# Designing a nanobody against a putative viral excise protein

The target was a putative excise protein from a viral metagenome, and the sequence used may represent just one domain of it.

Target sequence: MGTDRKNWKIIKASSERNLKLFQVAECIGMTAPTFNRSINGKRPFTIDEKRSLSKLFRIPQKKLFAADNENE

Starting nanobody: QVQLQESGGGLVQAGGSLRLSCAASGIIEDINTVAWYRQTPGKQRERIAIITSEGRIKYVDSVKGRFTISRDDAKNTMYLQMNSLIPEDTAVYYCNLVAWVGGEIEFFWGRGTQVTVSS

Backbone model:
């Protein structure tokens, strides 16, 4: 079992919009435990979940889920 | 200023139906998600139905097959059709709207409407 990185882009987008992570989970139809697993890199987001997050934050999926070393 | 107004609650006998409405007023750039919650005294609000931003509809198990969430974006109104009601459905029902307003994402809540199901 690899330890995956936290999804810092999602955390940053949430913080910039004054959203708690549990509120983000609610908006995209996820339970808080499942969302936390995805945030901590233990479970990949599904395609539908990625679309929901992209629409919620108004950030393109490619930018939102890019690896950190691709972020300028 | 965006405001939510719920209607359609009331007293109904078990086995009956109610249709809840939630109308949004004010200027909304873009509706992201719509949801219905309910709360009984002494308990936390629970989300029972949601339409996600990409259009998926989800229900908690206790209402699946009996409740239907929908939205009419032309009227900025969301609905909850409640069929085959049982006494356990007795609660205050709240609508929840997540939307972009003035370049920011905002959460809006209705004041709630009482639904009482008698046996």
């Amino acid at each position: 079992m690899g330890t995956d990185r936290k999804n810092w882009k999602i955390i940053k987008a949430s913080s910039e919009r004054n959203l708690k992570l549990f509120q983000v989970a609610e908006c995209i139809g996820m339970t808080a435990p499942t969302f936390n697993r995805s945030i901590n890199g233990k479970r990949p987001f599904t395609i539908d979940e990625k679309r929901s997050l992209s629409k919620l934050f108004r950030i393109p999926q490619k930018k939102l889920f890019a690896a950190d070393n691709e972020n300028e | 200023q965006v405001q939510l107004q719920e209607s359609g609650g009331g007293l109904v006998q078990a086995g009956g139906s109610l249709r809840l409405s939630c109308a949004a007023s004010g200027i909304i750039e873009d509706i992201n998600t719509v949801a219905w919650y309910r709360q009984t005294p002494g308990k936390q609000r629970e989300r029972i139905a949601i339409i996600t931003s990409e259009g998926r509809i989800k229900y908690v198990d206790s209402v699946k097959g009996r409740f239907t969430i929908s939205r009419d974006d032309a009227k900025n109104t969301m609905y909850l059709q409640m069929n085959s009601l049982i006494p356990e459905d007795t609660a205050v029902y709240y609508c929840n709207l997540v939307a972009w307003v003035g370049g920011e994402i905002e959460f809006f809540w209705g004041r709630g409407t009482q639904v009482t199901v008698s046996s």

The site was mostly helical. One stretch of the target, from Arg17 to Gly29, included the nonpolar Leu19, Cys27 and Ile28. Another, from Asp48 to Arg58, set charged residues alongside Leu56 and Phe57. The nanobody met the site with its three binding loops, CDR1 to CDR3, and a little of its framework. Numbering runs sequentially along each chain and follows no antibody scheme.

All structures and binding effects here were predicted by computer and are not experimental findings. In each round, a script made substitutions in the template, the best design up to that point.

## The hydrophobic face of CDR3

Round 1 made F107L in CDR3, which ranked about level with the template and was not kept. The binder's Phe107 had rested against the target's Leu19, Gln23 and Cys27. Leucine reached Leu19 and Gln23 but not Cys27, and the binder's Trp100 lost its hydrogen bond to the backbone of target Leu56. A smaller nonpolar side chain apparently served adequately here.

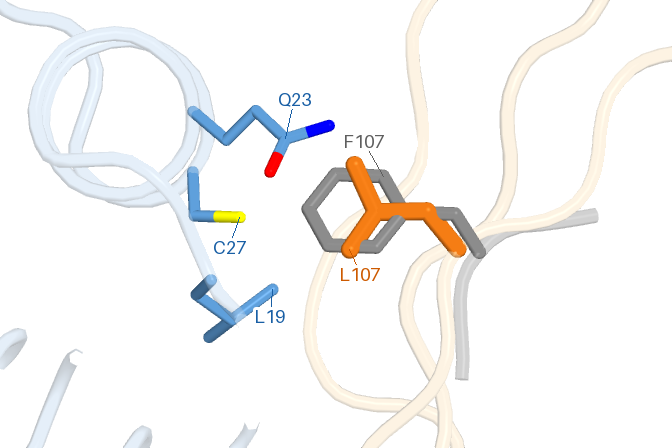
F107L beside target Leu19, Gln23 and Cys27, with the old side chain gray, the new one orange and target residues blue. Here and below, any dashes link polar atoms that lie close in one sampled model; only those that persist from model to model count as bonds in the text.

I105W, in the same loop, ranked worse in round 2. The binder's Ile105 had nestled among the target's Arg17, Leu19 and Leu56. With tryptophan, the complex could not be modelled reliably, so crowding by the large ring was only a possible explanation.

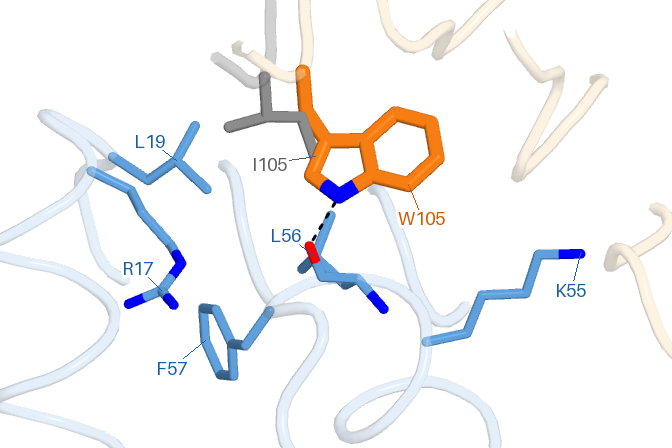
I105W with target Arg17, Leu19, Lys55, Leu56 and Phe57.

## CDR2 and the surface around target Cys27

In round 3, the CDR2 substitution E54G was predicted to boost binding, and it entered the template. The binder's Glu54 had touched the target's Asp48 and Arg51 and hydrogen-bonded to its Ser52, but this placed two negative charges close together. Glycine bonded to Ser52 through its backbone instead. Relief from repulsion by Asp48 probably helped, as perhaps did the loss of bulk.

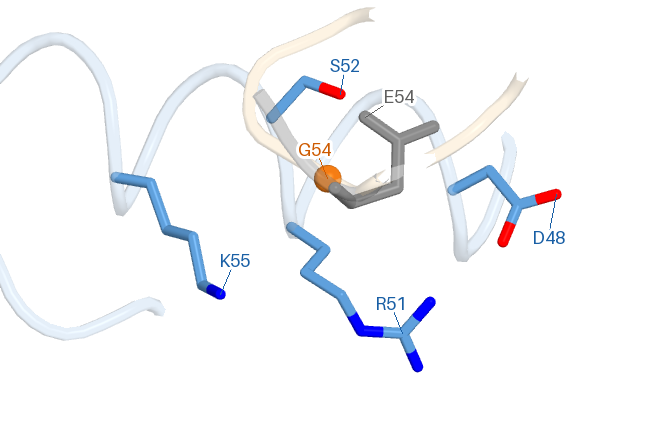
E54G with target Asp48, Arg51, Ser52 and Lys55.

Round 4 combined T52Y+V98F, in CDR2 and CDR3, and the pair ranked worse. The binder's Thr52 had lain against target Ile28 and hydrogen-bonded to target Ser52, while its Val98 met target Cys27. The variant gave no trustworthy binding arrangement. Either aromatic ring might have been too large, but their effects could not be separated.

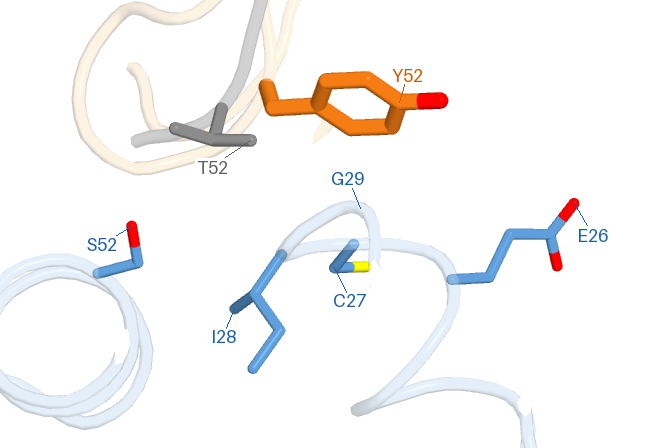
T52Y with target Cys27, Ile28, Gly29 and Ser52.

T33V+R56T, in CDR1 and CDR2, ranked better in round 5, and both were carried forward. The binder's Thr33 had touched target Cys27 and hydrogen-bonded to its backbone; the similarly shaped valine kept only the nonpolar contact. The binder's Arg56 had formed a salt bridge with target Asp48, which threonine merely grazed. The lost polar contacts did not explain the gain, and neither substitution could be credited alone.

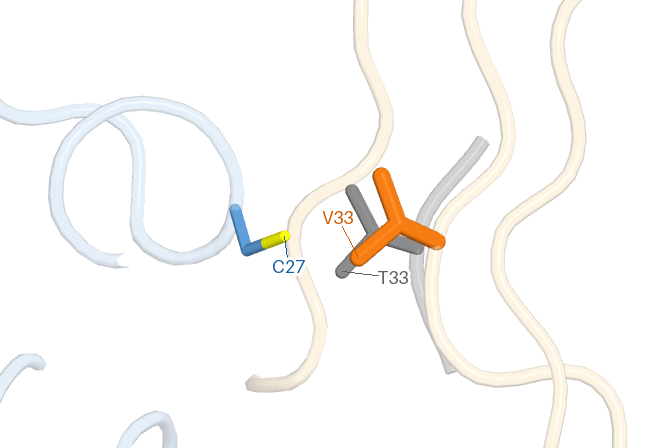
T33V beside target Cys27.

Round 6 paired I50L+F107Y, in CDR2 and CDR3, and was predicted to diminish binding. At binder position 50, leucine brushed the target's Glu26 and Gly29, where isoleucine had brushed only Glu26. Tyr107 made just faint contact with target Leu19, Gln23 and Cys27, against which phenylalanine had sat firmly. The binder's Ser53 also lost its backbone hydrogen bond to target Cys27.

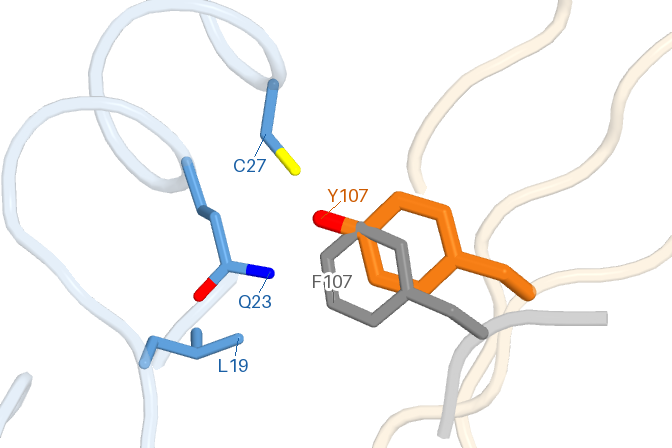
F107Y with target Leu19, Gln23 and Cys27.

Tested alone in round 7, I50L left the ranking essentially unchanged and was not adopted. Leucine again skimmed target Glu26 and Gly29, and the binder's Ser53 again lost its bond to Cys27, this time gaining contact with target Lys55. This pointed to Tyr107 as the likelier liability in the previous round, perhaps because its hydroxyl suited a largely nonpolar patch poorly.

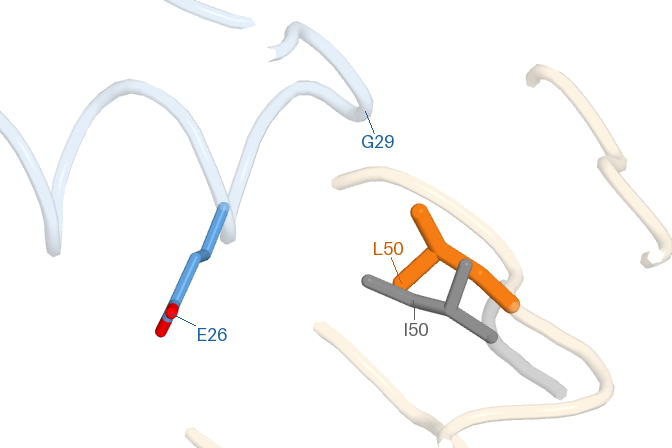
I50L near target Glu26 and Gly29.

## CDR1 and its neighbouring loops

The design with V33I, in CDR1, ranked worse in round 8. Isoleucine touched target Cys27 just as valine had, so the contacts offered no explanation. The space may simply have suited a side chain the size of valine or threonine.

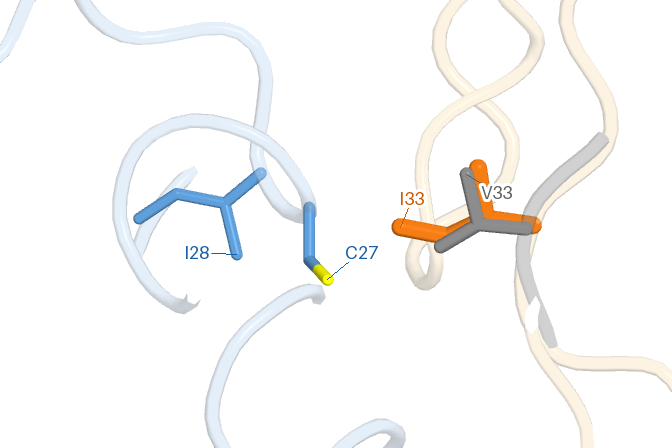
V33I with target Cys27 and Ile28.

Round 9 changed the adjacent residue with N32D, which was predicted to diminish binding. The binder's Asn32 had hydrogen-bonded to the backbone of target Lys55 and leaned on Leu56, whereas aspartate hardly reached either. The salt bridge from binder Glu29 to target Arg58 also disappeared, although binder Thr56 gained a hydrogen bond to target Arg51. Aspartate lacks asparagine's amide NH2, so it probably could not donate the bond that had steadied CDR1.

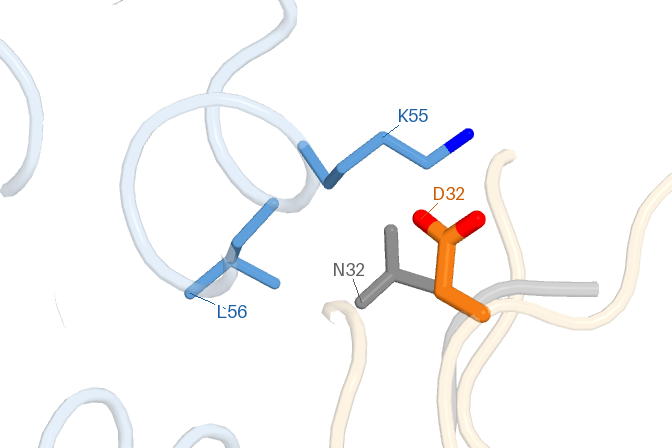
N32D beside target Lys55 and Leu56.

For round 10, S53I+I105Y altered CDR2 and CDR3, and the result ranked worse. The binder's Ile53 kept serine's backbone bond to target Cys27 and spread across Cys27, Ile28, Ser52, Lys55 and Leu56, but lost the hydrogen bond to the Ser52 backbone. Tyr105 gave up target Arg17, retained Leu19 and Leu56, and bonded to the Leu56 backbone. Meanwhile, binder Asn32 lost its hold and binder Glu29 its salt bridge, suggesting that added bulk at one or both positions displaced CDR1.

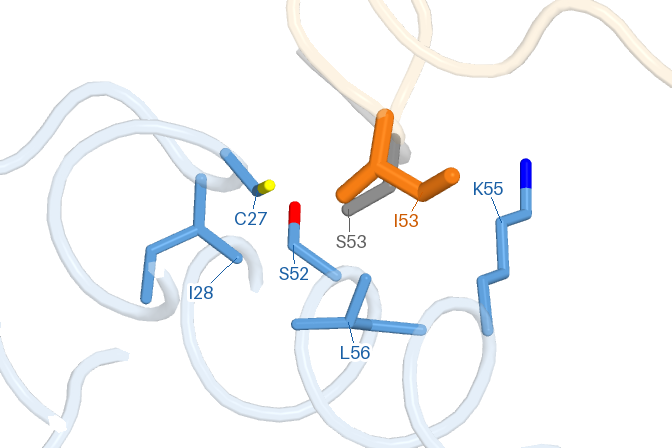
S53I among target Cys27, Ile28, Ser52, Lys55 and Leu56.

## Around target Lys55 and Leu56

S53G, in CDR2, was predicted to boost binding in round 11 and became part of the template. The binder's Ser53 had hydrogen-bonded to the backbones of target Cys27 and Ser52 and touched Ser52 and Leu56. Glycine only skimmed target Lys55, and the neighbouring binder Gly54 lost its bond to Ser52. These losses could not account for the improvement, but consecutive glycines may have let the loop turn with less strain or crowding.

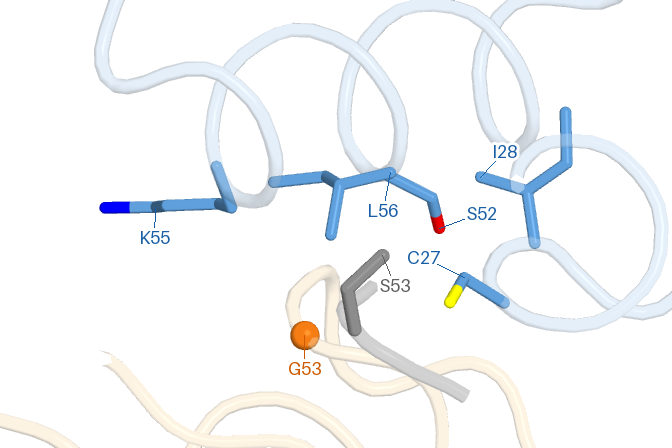
S53G with target Cys27, Ile28, Ser52, Lys55 and Leu56.

Round 12 tried I105V in CDR3, with no appreciable change in rank, so isoleucine stayed. The shorter valine still met target Leu19 but no longer reached Arg17 or Leu56. The position seemed to tolerate shrinking more readily than the aromatic enlargements tried earlier.

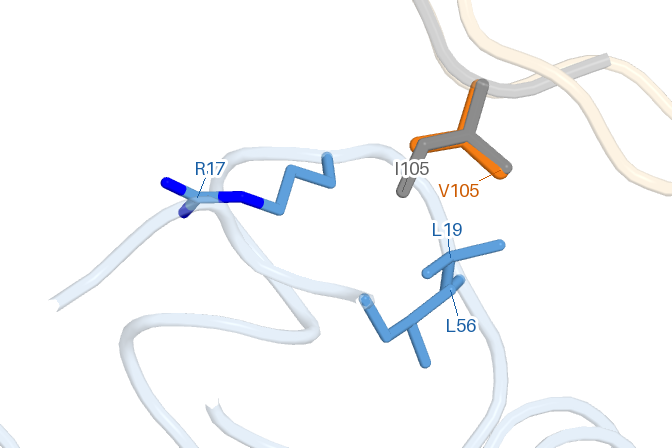
I105V with target Arg17, Leu19 and Leu56.

In round 13, G53R in CDR2 ranked far worse. Where glycine had scarcely met target Lys55, arginine pressed against it and brought two positive charges together. Repulsion may have compounded the cost of putting a long side chain into this turn.

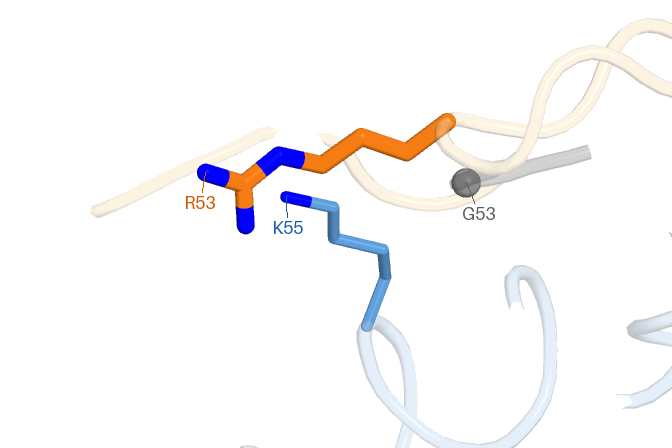
G53R beside target Lys55.

The CDR1 and CDR2 pair D30S+T52L was predicted to diminish binding sharply in round 14. The binder's Asp30 had formed a salt bridge with target Arg58, which serine reduced to a hydrogen bond. Binder Leu52 touched target Ile28 and Gly29 but, lacking threonine's hydroxyl, lost the bond to target Ser52. Either loss could have been responsible.

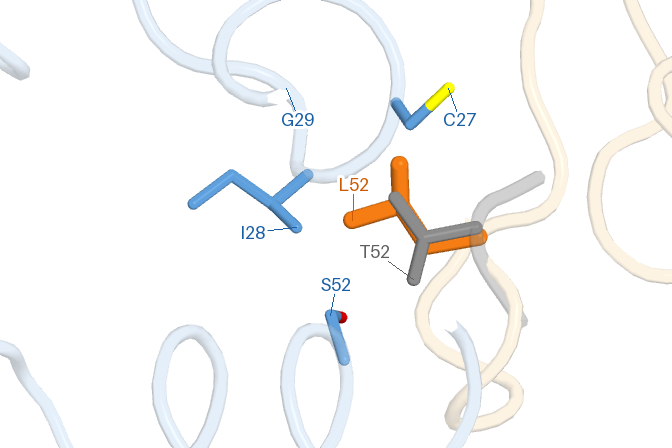
T52L with target Cys27, Ile28, Gly29 and Ser52.

Round 15 introduced G54V in CDR2, and this design ranked far worse. In the template, the backbone of Gly54 now hydrogen-bonded to target Arg51. Valine replaced that bond with side-chain contacts to target Arg51, Ser52 and Lys55, while binder Asn32 and Thr52 lost their hydrogen bonds. Since valine is uncharged, glycine's advantage over the original glutamate probably involved size or backbone freedom as well as charge.

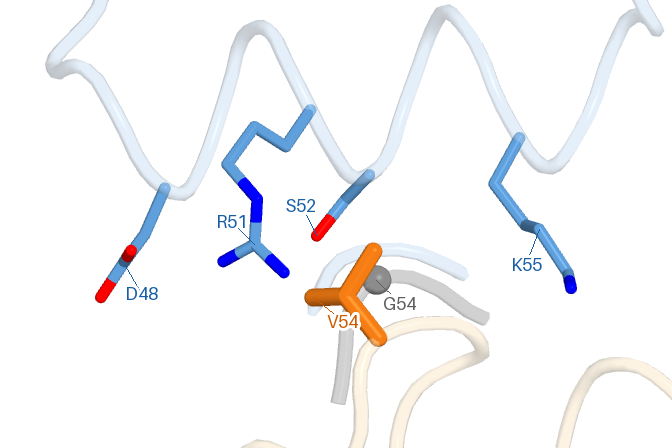
G54V with target Asp48, Arg51, Ser52 and Lys55.

## The rim of the site, from target Arg58 to Arg51

A large drop in predicted binding followed N32G, in CDR1, in round 16. Glycine made no lasting contact with the target, forfeiting asparagine's bond to the Lys55 backbone and its contact with Leu56. A new contact between binder Lys58 and target Gly29 did not compensate. Together with the aspartate result, this suggested that the amide side chain itself mattered.

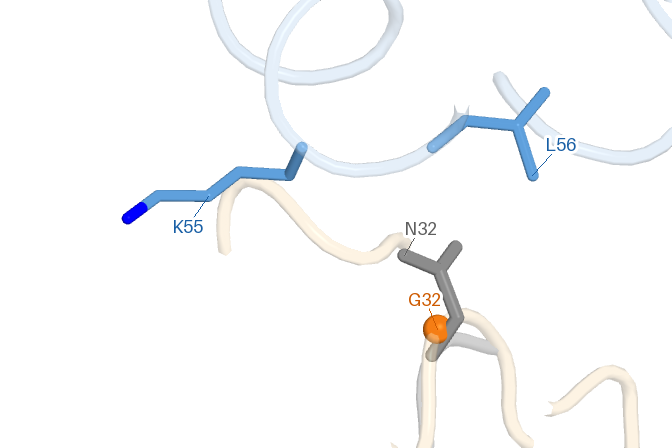
N32G near target Lys55 and Leu56.

W100E, in CDR3, ranked far worse in round 17. The binder's Trp100 had covered target Arg17, Phe57 and Arg58 and hydrogen-bonded to the Leu56 backbone. Glutamate formed salt bridges with both arginines, but binder Glu29 lost its own bridge to Arg58, and binder Ile105 parted from Leu56. Charge pairs, which must compete with water, apparently could not replace the broad ring and its hydrogen bond.

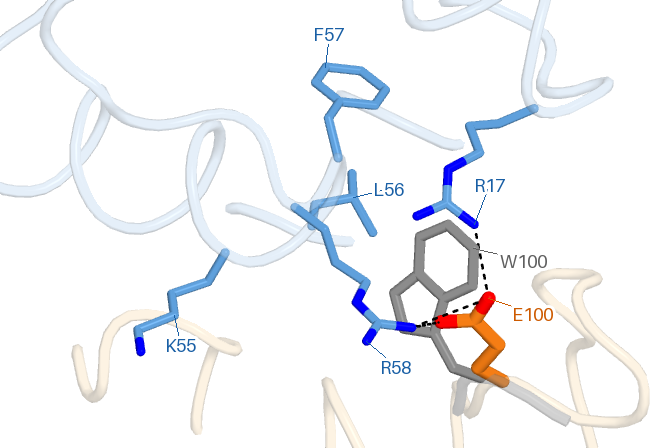
W100E with target Arg17, Leu56, Phe57 and Arg58.

Round 18 placed I50R+G54Y in CDR2, and the pair was predicted to diminish binding greatly. Binder Arg50 leaned on target Gly29, which isoleucine had only grazed along with Glu26 and Cys27. Tyr54 lay against target Arg51 and hydrogen-bonded to it. However, binder Asn32, Thr52 and the framework residue Arg47 all lost their hydrogen bonds to the target. The first two losses echoed G54V and hinted at crowding at position 54, though Arg50 may have contributed.

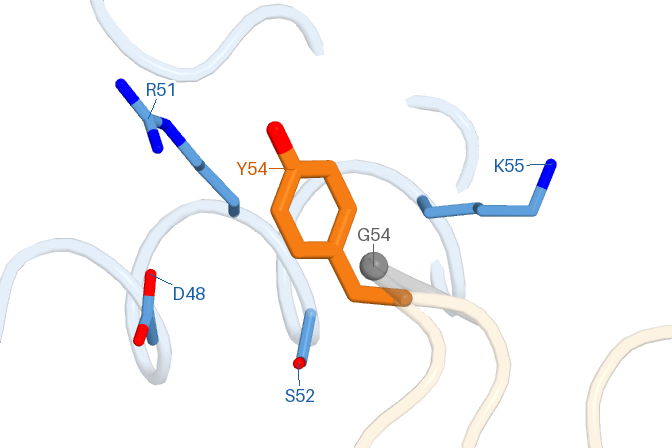
G54Y with target Asp48, Arg51, Ser52 and Lys55.

With G53D in CDR2, round 19 ranked far worse than the template. Aspartate pressed on target Lys55, which glycine had just brushed, without forming a salt bridge. In CDR3, Trp100 lost contact with target Arg17 and Ile105 with target Leu19. Because both charges fared badly at position 53, and even serine trailed glycine, having a side chain at all seemed to be the main cost.

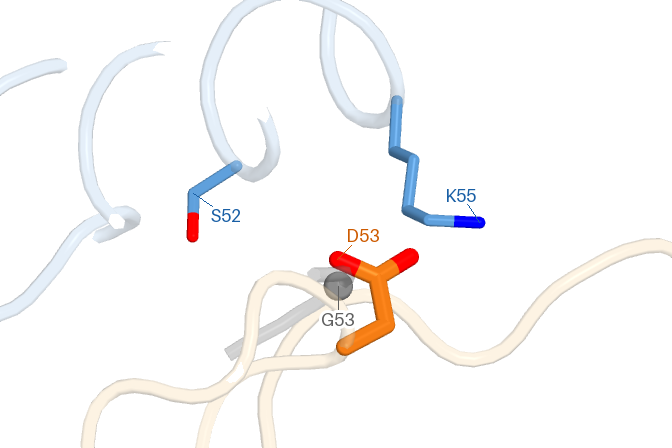
G53D with target Ser52 and Lys55.

## The interface as a whole

The best design was the template established in round 11, carrying T33V+S53G+E54G+R56T. It ranked far better than the starting nanobody, although its predicted interface was only moderately confident.

Final nanobody: QVQLQESGGGLVQAGGSLRLSCAASGIIEDINVVAWYRQTPGKQRERIAIITGGGTIKYVDSVKGRFTISRDDAKNTMYLQMNSLIPEDTAVYYCNLVAWVGGEIEFFWGRGTQVTVSS

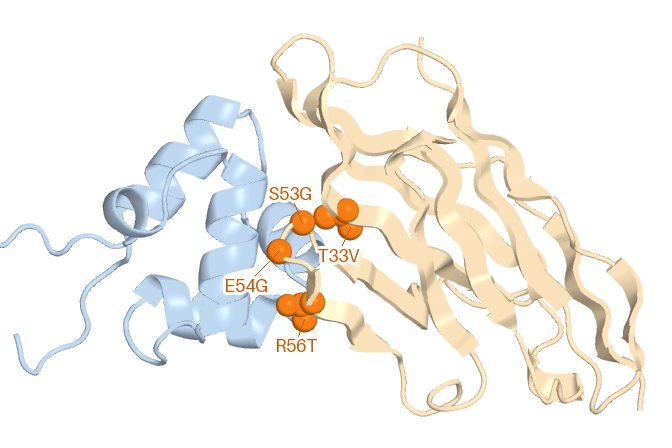
The final complex, with the target pale blue, the binder pale orange and side chains that differ from the start as orange spheres.

The predictions favored an interface anchored by the binder's Trp100, with its ring over target Arg17, Phe57 and Arg58, and its Asn32, with an amide bonded to the target Lys55 backbone. They favored nonpolar side chains of moderate size around target Leu19 and Cys27: isoleucine or valine at binder position 105, phenylalanine or leucine at 107, and valine at 33 and 98.

In CDR2, they favored glycine at both 53 and 54. The best design also kept binder Thr52 bonded to target Ser52, the acidic Glu29 and Asp30 paired with target Arg58, and Arg47 and Lys58 bonded to the target backbone, though none of these was varied alone. Its Thr56 showed that a salt bridge to target Asp48 was not required in the models.

The predictions disfavored side chains in the CDR2 glycine turn, whether charged or nonpolar, extra bulk at binder positions 33 and 105, and giving up Asn32 or Trp100. Across the site, they favored leaving CDR2 room and preserving the anchors over simply adding contacts.